Fitting an antibody to the cold shock-like protein CspE

The surface covered by the starting antibody on CspE, a cold shock-like protein from Priestia, was a patch of strands and loops where an exposed phenylalanine sat among several lysines. The binder was an Fv, a pair of heavy and light variable domains. All structures and binding outcomes here came from computation, and none was measured.

The target sequence: MSKHKGTVKSFNQSKGSGSITPEDGSKEVFVHSNAIDHEEYKNLSEGQKVEFEIQEGAKGPSAIKVHPVD

The starting design: VH: EVQLQESGPSLVKPSQTLSLTCSVTGDSITNDHWSWIRKFPGNKLEYMGYIDSDGDTYYHPSLKSRISITRDTSKNQYYLQLNSVTTEDTATYYCASLFDFVWGAGTTVTVSS VL: DIVLTQSPATLSVTPGDSVSLSCRASQSVRNELHWYQQKSHESPRLLIKYASDLESGIPSRFSGSGSGTDFTLSINSVETEDFGMYFCQQDAEFPMTFGGGTKLEIK

A model of the two together, with the target as the first chain:
């Protein structure tokens, strides 16, 4: 179980994708709106703080189970 | 809007190196991962590899000894080199953005004497 | 390598028919399965991403379903412009792989 914290670097709402900068200084991870674990919102904003898990895949690391934190 | 365009020779002789260029407009190549894909006669598609936003490369194991993907961020271009080609490398070659799913128009390369 | 097996290889239909195309993965690809259409002398066009997400600009008669190993592309009321090749592609595990394709042709 690997919970990570990070800050949204960018999110393109029309494409539903963006990237997150992890707090631990590891590589940026990609995020798609289908990975957002929040019923009210499927979008992220630049600078938003989030928790997430990292899924390794053929395209490199991606964020899953993404949700906002304060 | 991201657009990709392949360029390079349409005919390459066996044992030579196939070299292709992908020109990217509408986004910086540091913002996505960038692929080369080829389609053989008979409609079989093969994913050859990609260069990530940091410049690291990932190659199909069957091509690893012969393939090189590089980029020039100042020209917003990335490149394919495939060494020691044979007639079995005859295909249409595509460049593509990995996370945007945008493909170039493709360039047909024939390997023949 | 993850093998994607598409069936049928060829599907002959009359415009107006509804069809389903199958893609089976040799191991789970979760939802990392994408569908492309390729017409003669054109580059592939993304139809469905992440198993079920319809790409912007693609007609709503296209839909995708499935997860894990079994995936379906559905076309409600095929139109004449829909004839061509359809490919599935996975990016859950490297190397990324494509299915062998289904040719949708006029009966």
């Amino acid at each position: 179980m690997s919970k990570h914290k990070g800050t949204v670097k960018s999110f393109n709402q029309s494409k539903g994708s963006g990237s997150i900068t992890p707090e631990d200084g590891s590589k940026e991870v990609f995020v798609h709106s289908n990975a957002i674990d929040h019923e009210e919102y499927k979008n992220l904003s630049e600078g938003q703080k989030v928790e997430f898990e990292i899924q390794e895949g053929a395209k490199g690391p991606s964020a899953i189970k993404v949700h906002p934190v304060d | 809007e991201v657009q990709l365009q392949e360029s390079g020779p349409s005919l390459v002789k066996p044992s030579q190196t196939l070299s292709l260029t992908c020109s990217v407009t509408g986004d910086s190549i540091t913002n996505d991962h960038w692929s080369w894909i080829r389609k053989f006669p008979g409609n079989k598609l093969e994913y050859m590899g990609y260069i990530d936003s940091d410049g690291d490369t990932y190659y199909h194991p069957s091509l690893k000894s012969r393939i090189s993907i590089t980029r020039d961020t100042s020209k917003n271009q990335y490149y394919l080199q495939l060494n020691s080609v044979t007639t079995e490398d005859t295909a249409t070659y595509y460049c593509a953005s990995l996370f945007d799913f945008v493909w170039g128009a493709g360039t047909t390369v024939t390997v023949s004497s | 390598d993850i093998v994607l097996t598409q069936s049928p290889a060829t599907l002959s239909v009359t415009p107006g028919d509804s069809v389903s195309l199958s893609c089976r993965a040799s191991q789970s690809v979760r939802n990392e399965l994408h569908w492309y259409q390729q017409k003669s002398h054109e580059s592939p066009r993304l139809l469905i991403k992440y198993a079920s997400d319809l790409e912007s600009g693609i007609p709503s008669r296209f839909s995708g379903s499935g997860s894990g190993t079994d995936f379906t592309l559905s076309i409600n009321s095929v139109e004449t412009e829909d004839f061509g090749m359809y490919f599935c592609q996975q990016d859950a595990e490297f190397p990324m792989t494509f299915g062998g394709g289904t040719k949708l042709e006029i009966k």

Binder residues carry H: for the heavy chain or L: for the light chain, target residues have no prefix, and numbering is sequential along each chain. At the start, K59 was surrounded by side chains from both domains and formed a salt bridge with L:D91. H:D52, H:D54 and H:D56 paired with K27, H:D100 paired with K15, and H:F99 rested on F30.

The first round made H:F99L, L:D53E and L:E93R, and predicted binding was essentially preserved. In the third heavy loop, leucine lay against F30 and K59 as phenylalanine had. The longer L:E53 reached a hydrogen bond with the target's H32, while L:93 only grazed A58 with either charge. The starting design stayed in place.

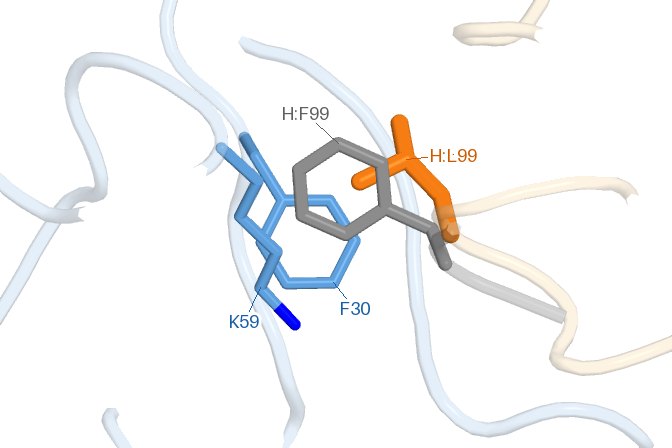
H:F99L beside F30 and K59, with the old side chain in gray, the new one in orange and target residues in blue. These views use one predicted model apiece and draw its polar contacts as dashes; a bond that most other predictions lack is treated as absent in the text.

With H:N31Y, H:Y50E and L:F94T in the second round, affinity was expected to decrease. H:Y50, in the second heavy loop, had packed against A58 and K59 and hydrogen-bonded to the A58 backbone. Glutamate kept little of this, plausibly too short and polar to replace the ring. H:Y31 merely brushed S10, L:T94 still met A58, and H:D54 came close to the like-charged E28. The changes were dropped.

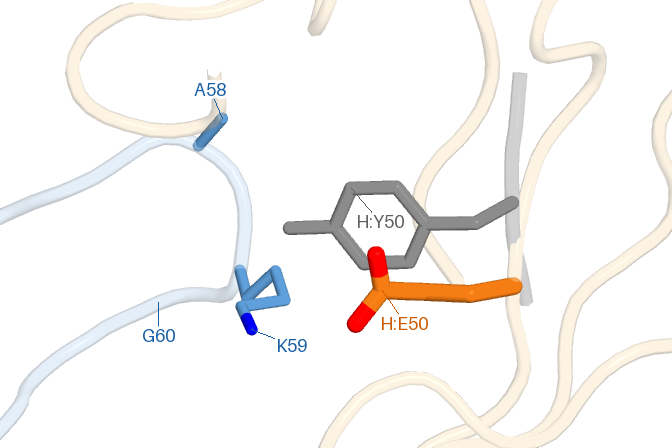
H:Y50E with the target's A58, K59 and G60.

As a result of H:L98T, L:D53E and L:E93S in the third round, computed affinity increased. Threonine kept leucine's contact with K59, and L:93 remained marginal. L:E53, in the second light loop, again bonded to H32, but that bond had also appeared in the first round's tie, so the contacts did not settle the source of the gain. This became the best design so far.

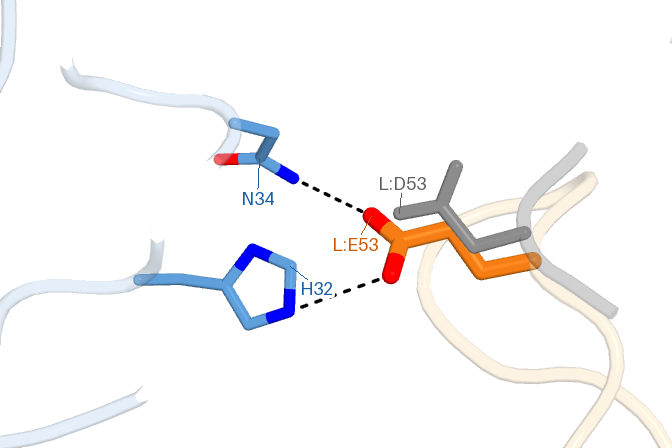
L:D53E with the target's H32 and N34.

Relative to that design, H:Y50V, L:Y50D and L:F94L gave a far poorer predicted binder in the fourth round. No reliable pose emerged. H:Y50 had bonded to the backbone of A58 and G60, L:Y50 had touched H32 and bonded to K59, and L:F94 had leaned on A58. Removing three rings together may have left this target loop with too little support. None of the changes was kept.

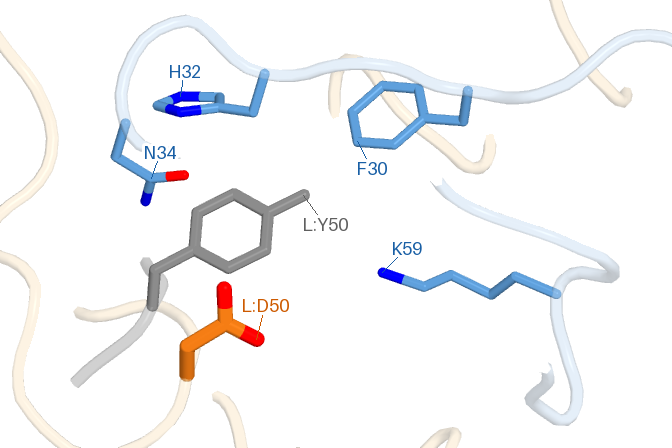
L:Y50D with the target's F30, H32, N34 and K59.

The fifth round's H:S53L, L:E32A and L:E55D were a likely improvement. In the second heavy loop, serine had scarcely reached E28, whereas leucine nestled against S19, E28, V29 and F30, a spot that seemed to suit a greasy side chain. Neither new light-chain residue held a steady contact. The pose also shifted: L:R30 let go of Q55 and L:Y50 stopped packing against H32, while H:V2 met K15, and H:G26 and H:D27 bonded to N12. Leucine offered the most visible explanation, though it was not tested alone. All three changes were carried forward.

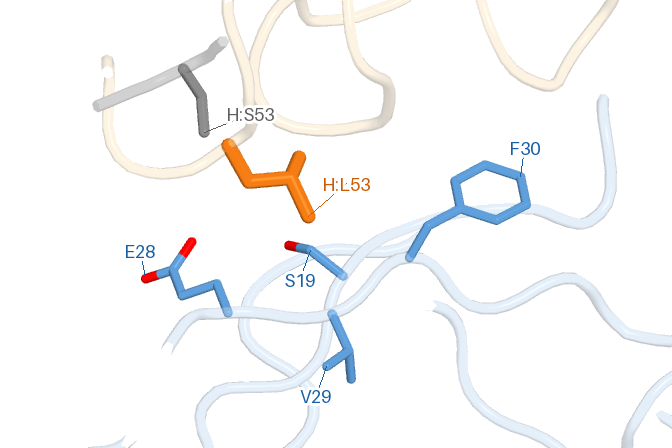
H:S53L with the target's S19, E28, V29 and F30.

Under H:G26S and H:D27Y, in the sixth round, modelled binding was impaired. Both positions, in the first heavy loop, lost their hydrogen bonds to N12, and tyrosine could not replace the aspartate's salt bridge with K15. The binder moved, gaining bonds to K9, N12 and S17 but giving up other contacts with S10, K15 and S19. The small, acidic original pair apparently fitted this edge better, and it stayed.

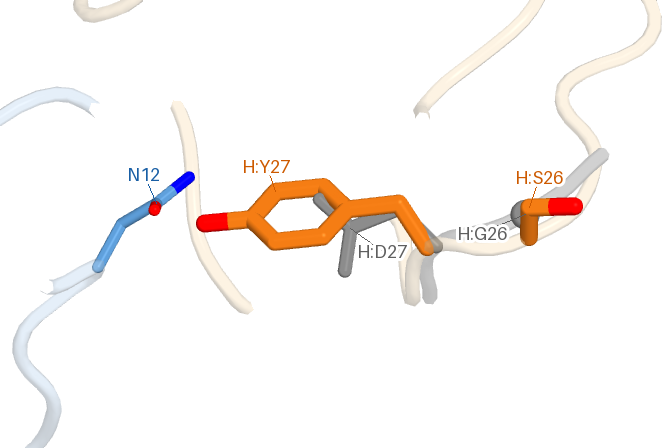
H:D27Y and H:G26S near N12, with the old binder laid onto the new pose.

The seventh round brought H:L53Y, H:T98L and L:A92Y, and affinity was predicted to fall. Tyrosine at H:53 only skimmed E28, losing leucine's broad packing, and the pose shifted away from the contacts of H:V2, H:G26 and H:D27. H:98 still lay against K59, and L:92 remained at the fringe of A58. The lost packing was a plausible cause, although the round also undid an earlier accepted change at H:98. It was set aside.

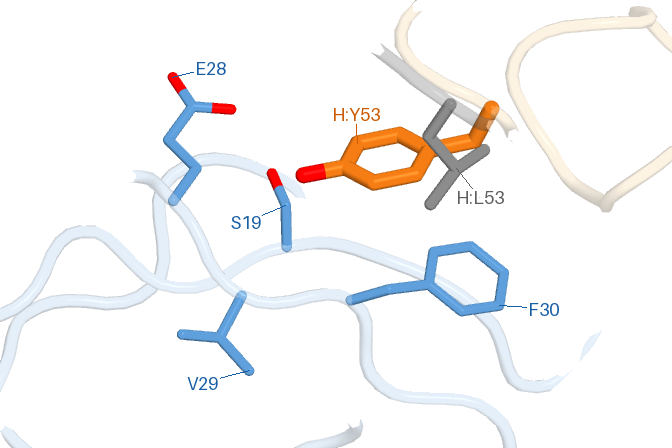
H:L53Y with S19, E28, V29 and F30, the old binder laid onto the new pose.

Following H:F99M, H:D100Y and H:F101Y in the eighth round, computed affinity dropped sharply. H:F99 had spanned F30, K59 and S62, but methionine lay against S17 and G18 instead. H:Y100 traded the K15 salt bridge for a backbone bond and packing against N12, and H:Y101 bonded to K59. In the shifted pose, H:H33 and H:T98 took over F30, while H:G26 and H:D27 lost their bonds to N12. The new contacts apparently could not make up for the old arrangement, which was retained.

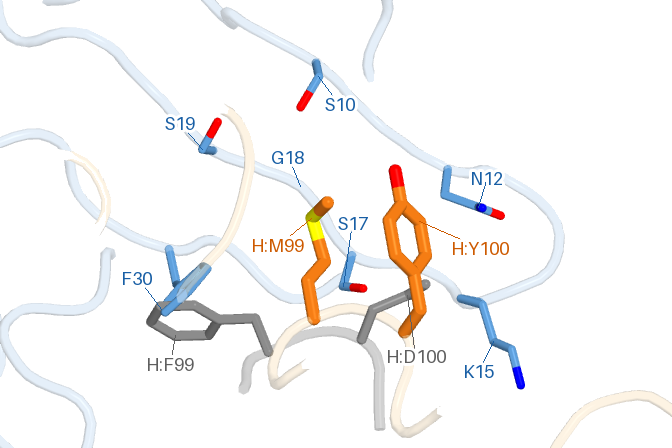
H:F99M and H:D100Y with N12, K15, S17, G18 and F30, the old binder laid onto the new pose.

Compared with the best design so far, the ninth round's H:L53R, L:D91W and L:M96A made a much weaker predicted binder. It could not be placed with confidence. Arginine put a charge where leucine had packed, tryptophan removed the third light loop's salt bridge to K59, and alanine cut away a side chain touching A58 and K59. Any of these could have mattered, and all were discarded.

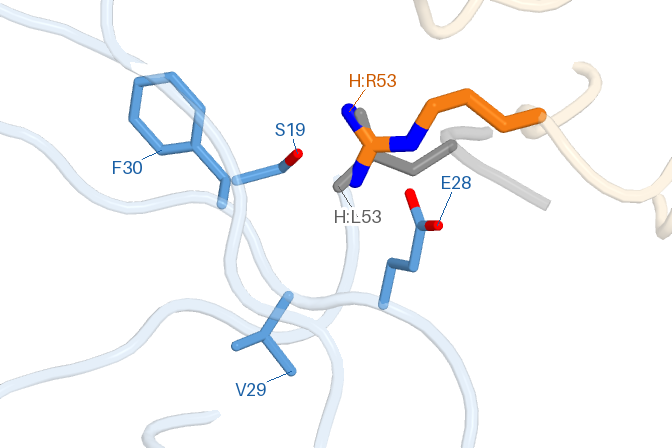
H:L53R with the target's S19, E28, V29 and F30.

In the tenth round, H:N31D, H:L53F and L:A92S were likely a wash. Phenylalanine covered S19, E28 and F30, most of leucine's footprint, suggesting room for a nonpolar ring. H:D31 lost asparagine's bond to S10, and L:S92 stayed peripheral. H:T30 gained a backbone bond to K9, while contacts from H:V2, H:G26 and H:D27 fell away. Nothing was adopted.

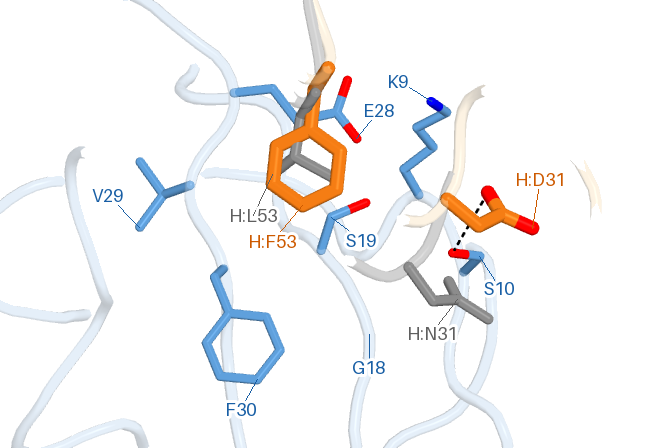
H:L53F and H:N31D with K9, S10, S19, E28 and F30.

Predicted binding under H:L53F and H:F99Y, in the eleventh round, was about unchanged. H:F53 packed as in the previous round. H:Y99 kept F30 and K59, no longer packed against S62, and added a bond to the K59 backbone. Contacts from H:V2, H:G26 and H:D27 again went missing without a net cost, so they did not appear indispensable. The best design so far stood.

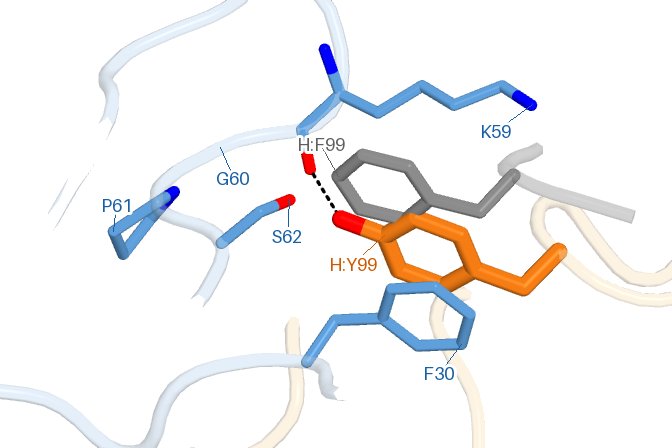
H:F99Y with the target's F30, K59 and S62.

With H:D27E, L:A92L and L:S93M in the twelfth round, affinity was expected to decline. Glutamate kept the charge at H:27 but lost both the N12 bond and the K15 salt bridge, suggesting that length mattered there. The larger light-chain residues still hardly reached A58. H:D100 picked up a bond to S17, but the changes were not kept.

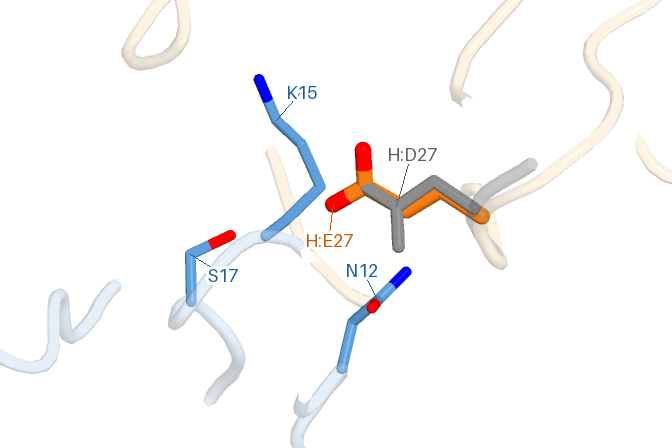
H:D27E with the target's N12, K15 and S17.

As a result of H:Y50I, H:D56Y and H:F99V in the thirteenth round, predicted affinity fell steeply. No convincing pose was found. Isoleucine had no hydroxyl for the A58 and G60 backbone, tyrosine removed one acidic partner of K27, and valine offered little reach toward F30 and K59. Their effects could not be separated, and the original residues remained.

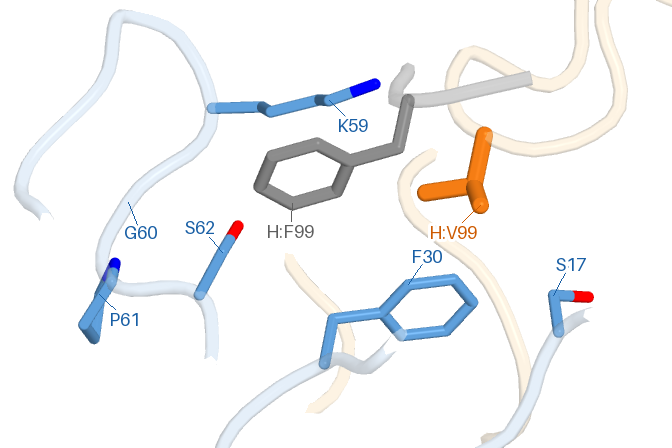
H:F99V with the target's F30, K59 and S62.

Relative to the best design so far, H:D100G and L:M96L produced a better predicted binder in the fourteenth round. Glycine gave up packing and a salt bridge with K15, and H:D27 also stopped packing against that lysine. L:L96 kept K59 but lost A58. These losses did not explain the gain. Glycine may have eased the shape of the third heavy loop, or leucine may have fitted better between the domains. Both changes were adopted.

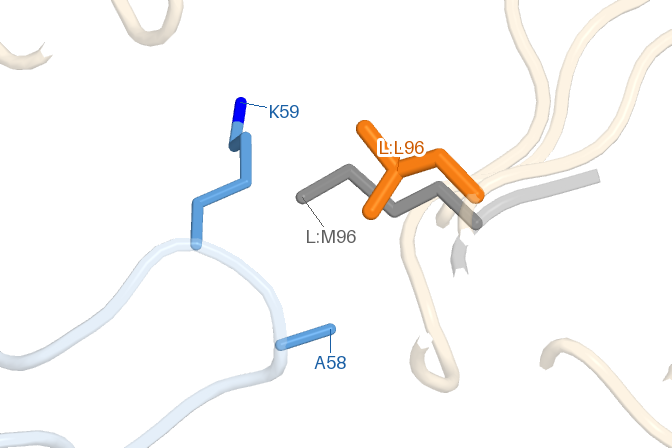
L:M96L with the target's A58 and K59.

The fifteenth round's H:D54Y and H:Y58R were likely a large setback. H:Y54 still packed against K27 and E28 and bonded to the E28 backbone, but the salt bridge with K27 was gone. That charge pair may have been worth more than relief from repulsion with E28. H:R58 barely reached G57 and A58, while H:D27 lost N12 and H:T30 lost its backbone bond to S19. Both changes were dropped.

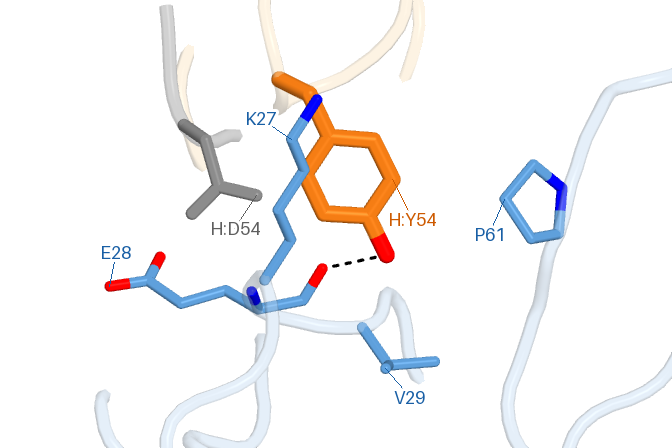
H:D54Y with the target's K27, E28, V29 and P61.

The best design overall came from the fourteenth round and was predicted to bind far better than the start, with a confidently modelled interface. It carried H:S53L, H:L98T, H:D100G, L:E32A, L:D53E, L:E55D, L:E93S and L:M96L.

The final design: VH: EVQLQESGPSLVKPSQTLSLTCSVTGDSITNDHWSWIRKFPGNKLEYMGYIDLDGDTYYHPSLKSRISITRDTSKNQYYLQLNSVTTEDTATYYCASTFGFVWGAGTTVTVSS VL: DIVLTQSPATLSVTPGDSVSLSCRASQSVRNALHWYQQKSHESPRLLIKYASELDSGIPSRFSGSGSGTDFTLSINSVETEDFGMYFCQQDASFPLTFGGGTKLEIK

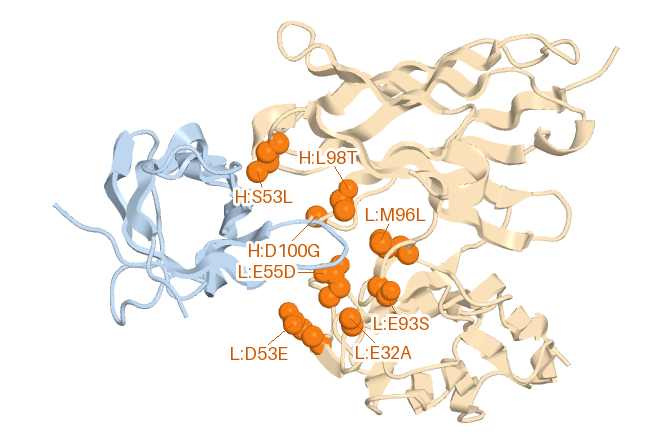
The whole final complex, with the target in pale blue, the binder in pale orange and side chains that differ from the start as orange spheres.

For this target, the predictions favored enclosing K59 with H:Y50, H:T98, H:F99 and L:L96, with L:D91 supplying the opposite charge and H:H33 bonding to its backbone. The patch around F30 suited hydrophobic side chains: leucine or phenylalanine at H:53, and phenylalanine at H:99, where tyrosine and, in the starting design, leucine appeared tolerable. K27 was best met by the aspartates at H:52, H:54 and H:56. At the N12 and K15 edge, H:G26 and the short acid H:D27 were preferred, and K15 kept salt bridges to H:D27 and H:D32 without needing one from H:100.

The predictions disfavored designs that replaced H:Y50, removed an acidic partner of K27 or K59, put tyrosine or arginine at H:53, or added bulk at L:92. Since every round combined changes, these are leanings rather than verdicts on single residues.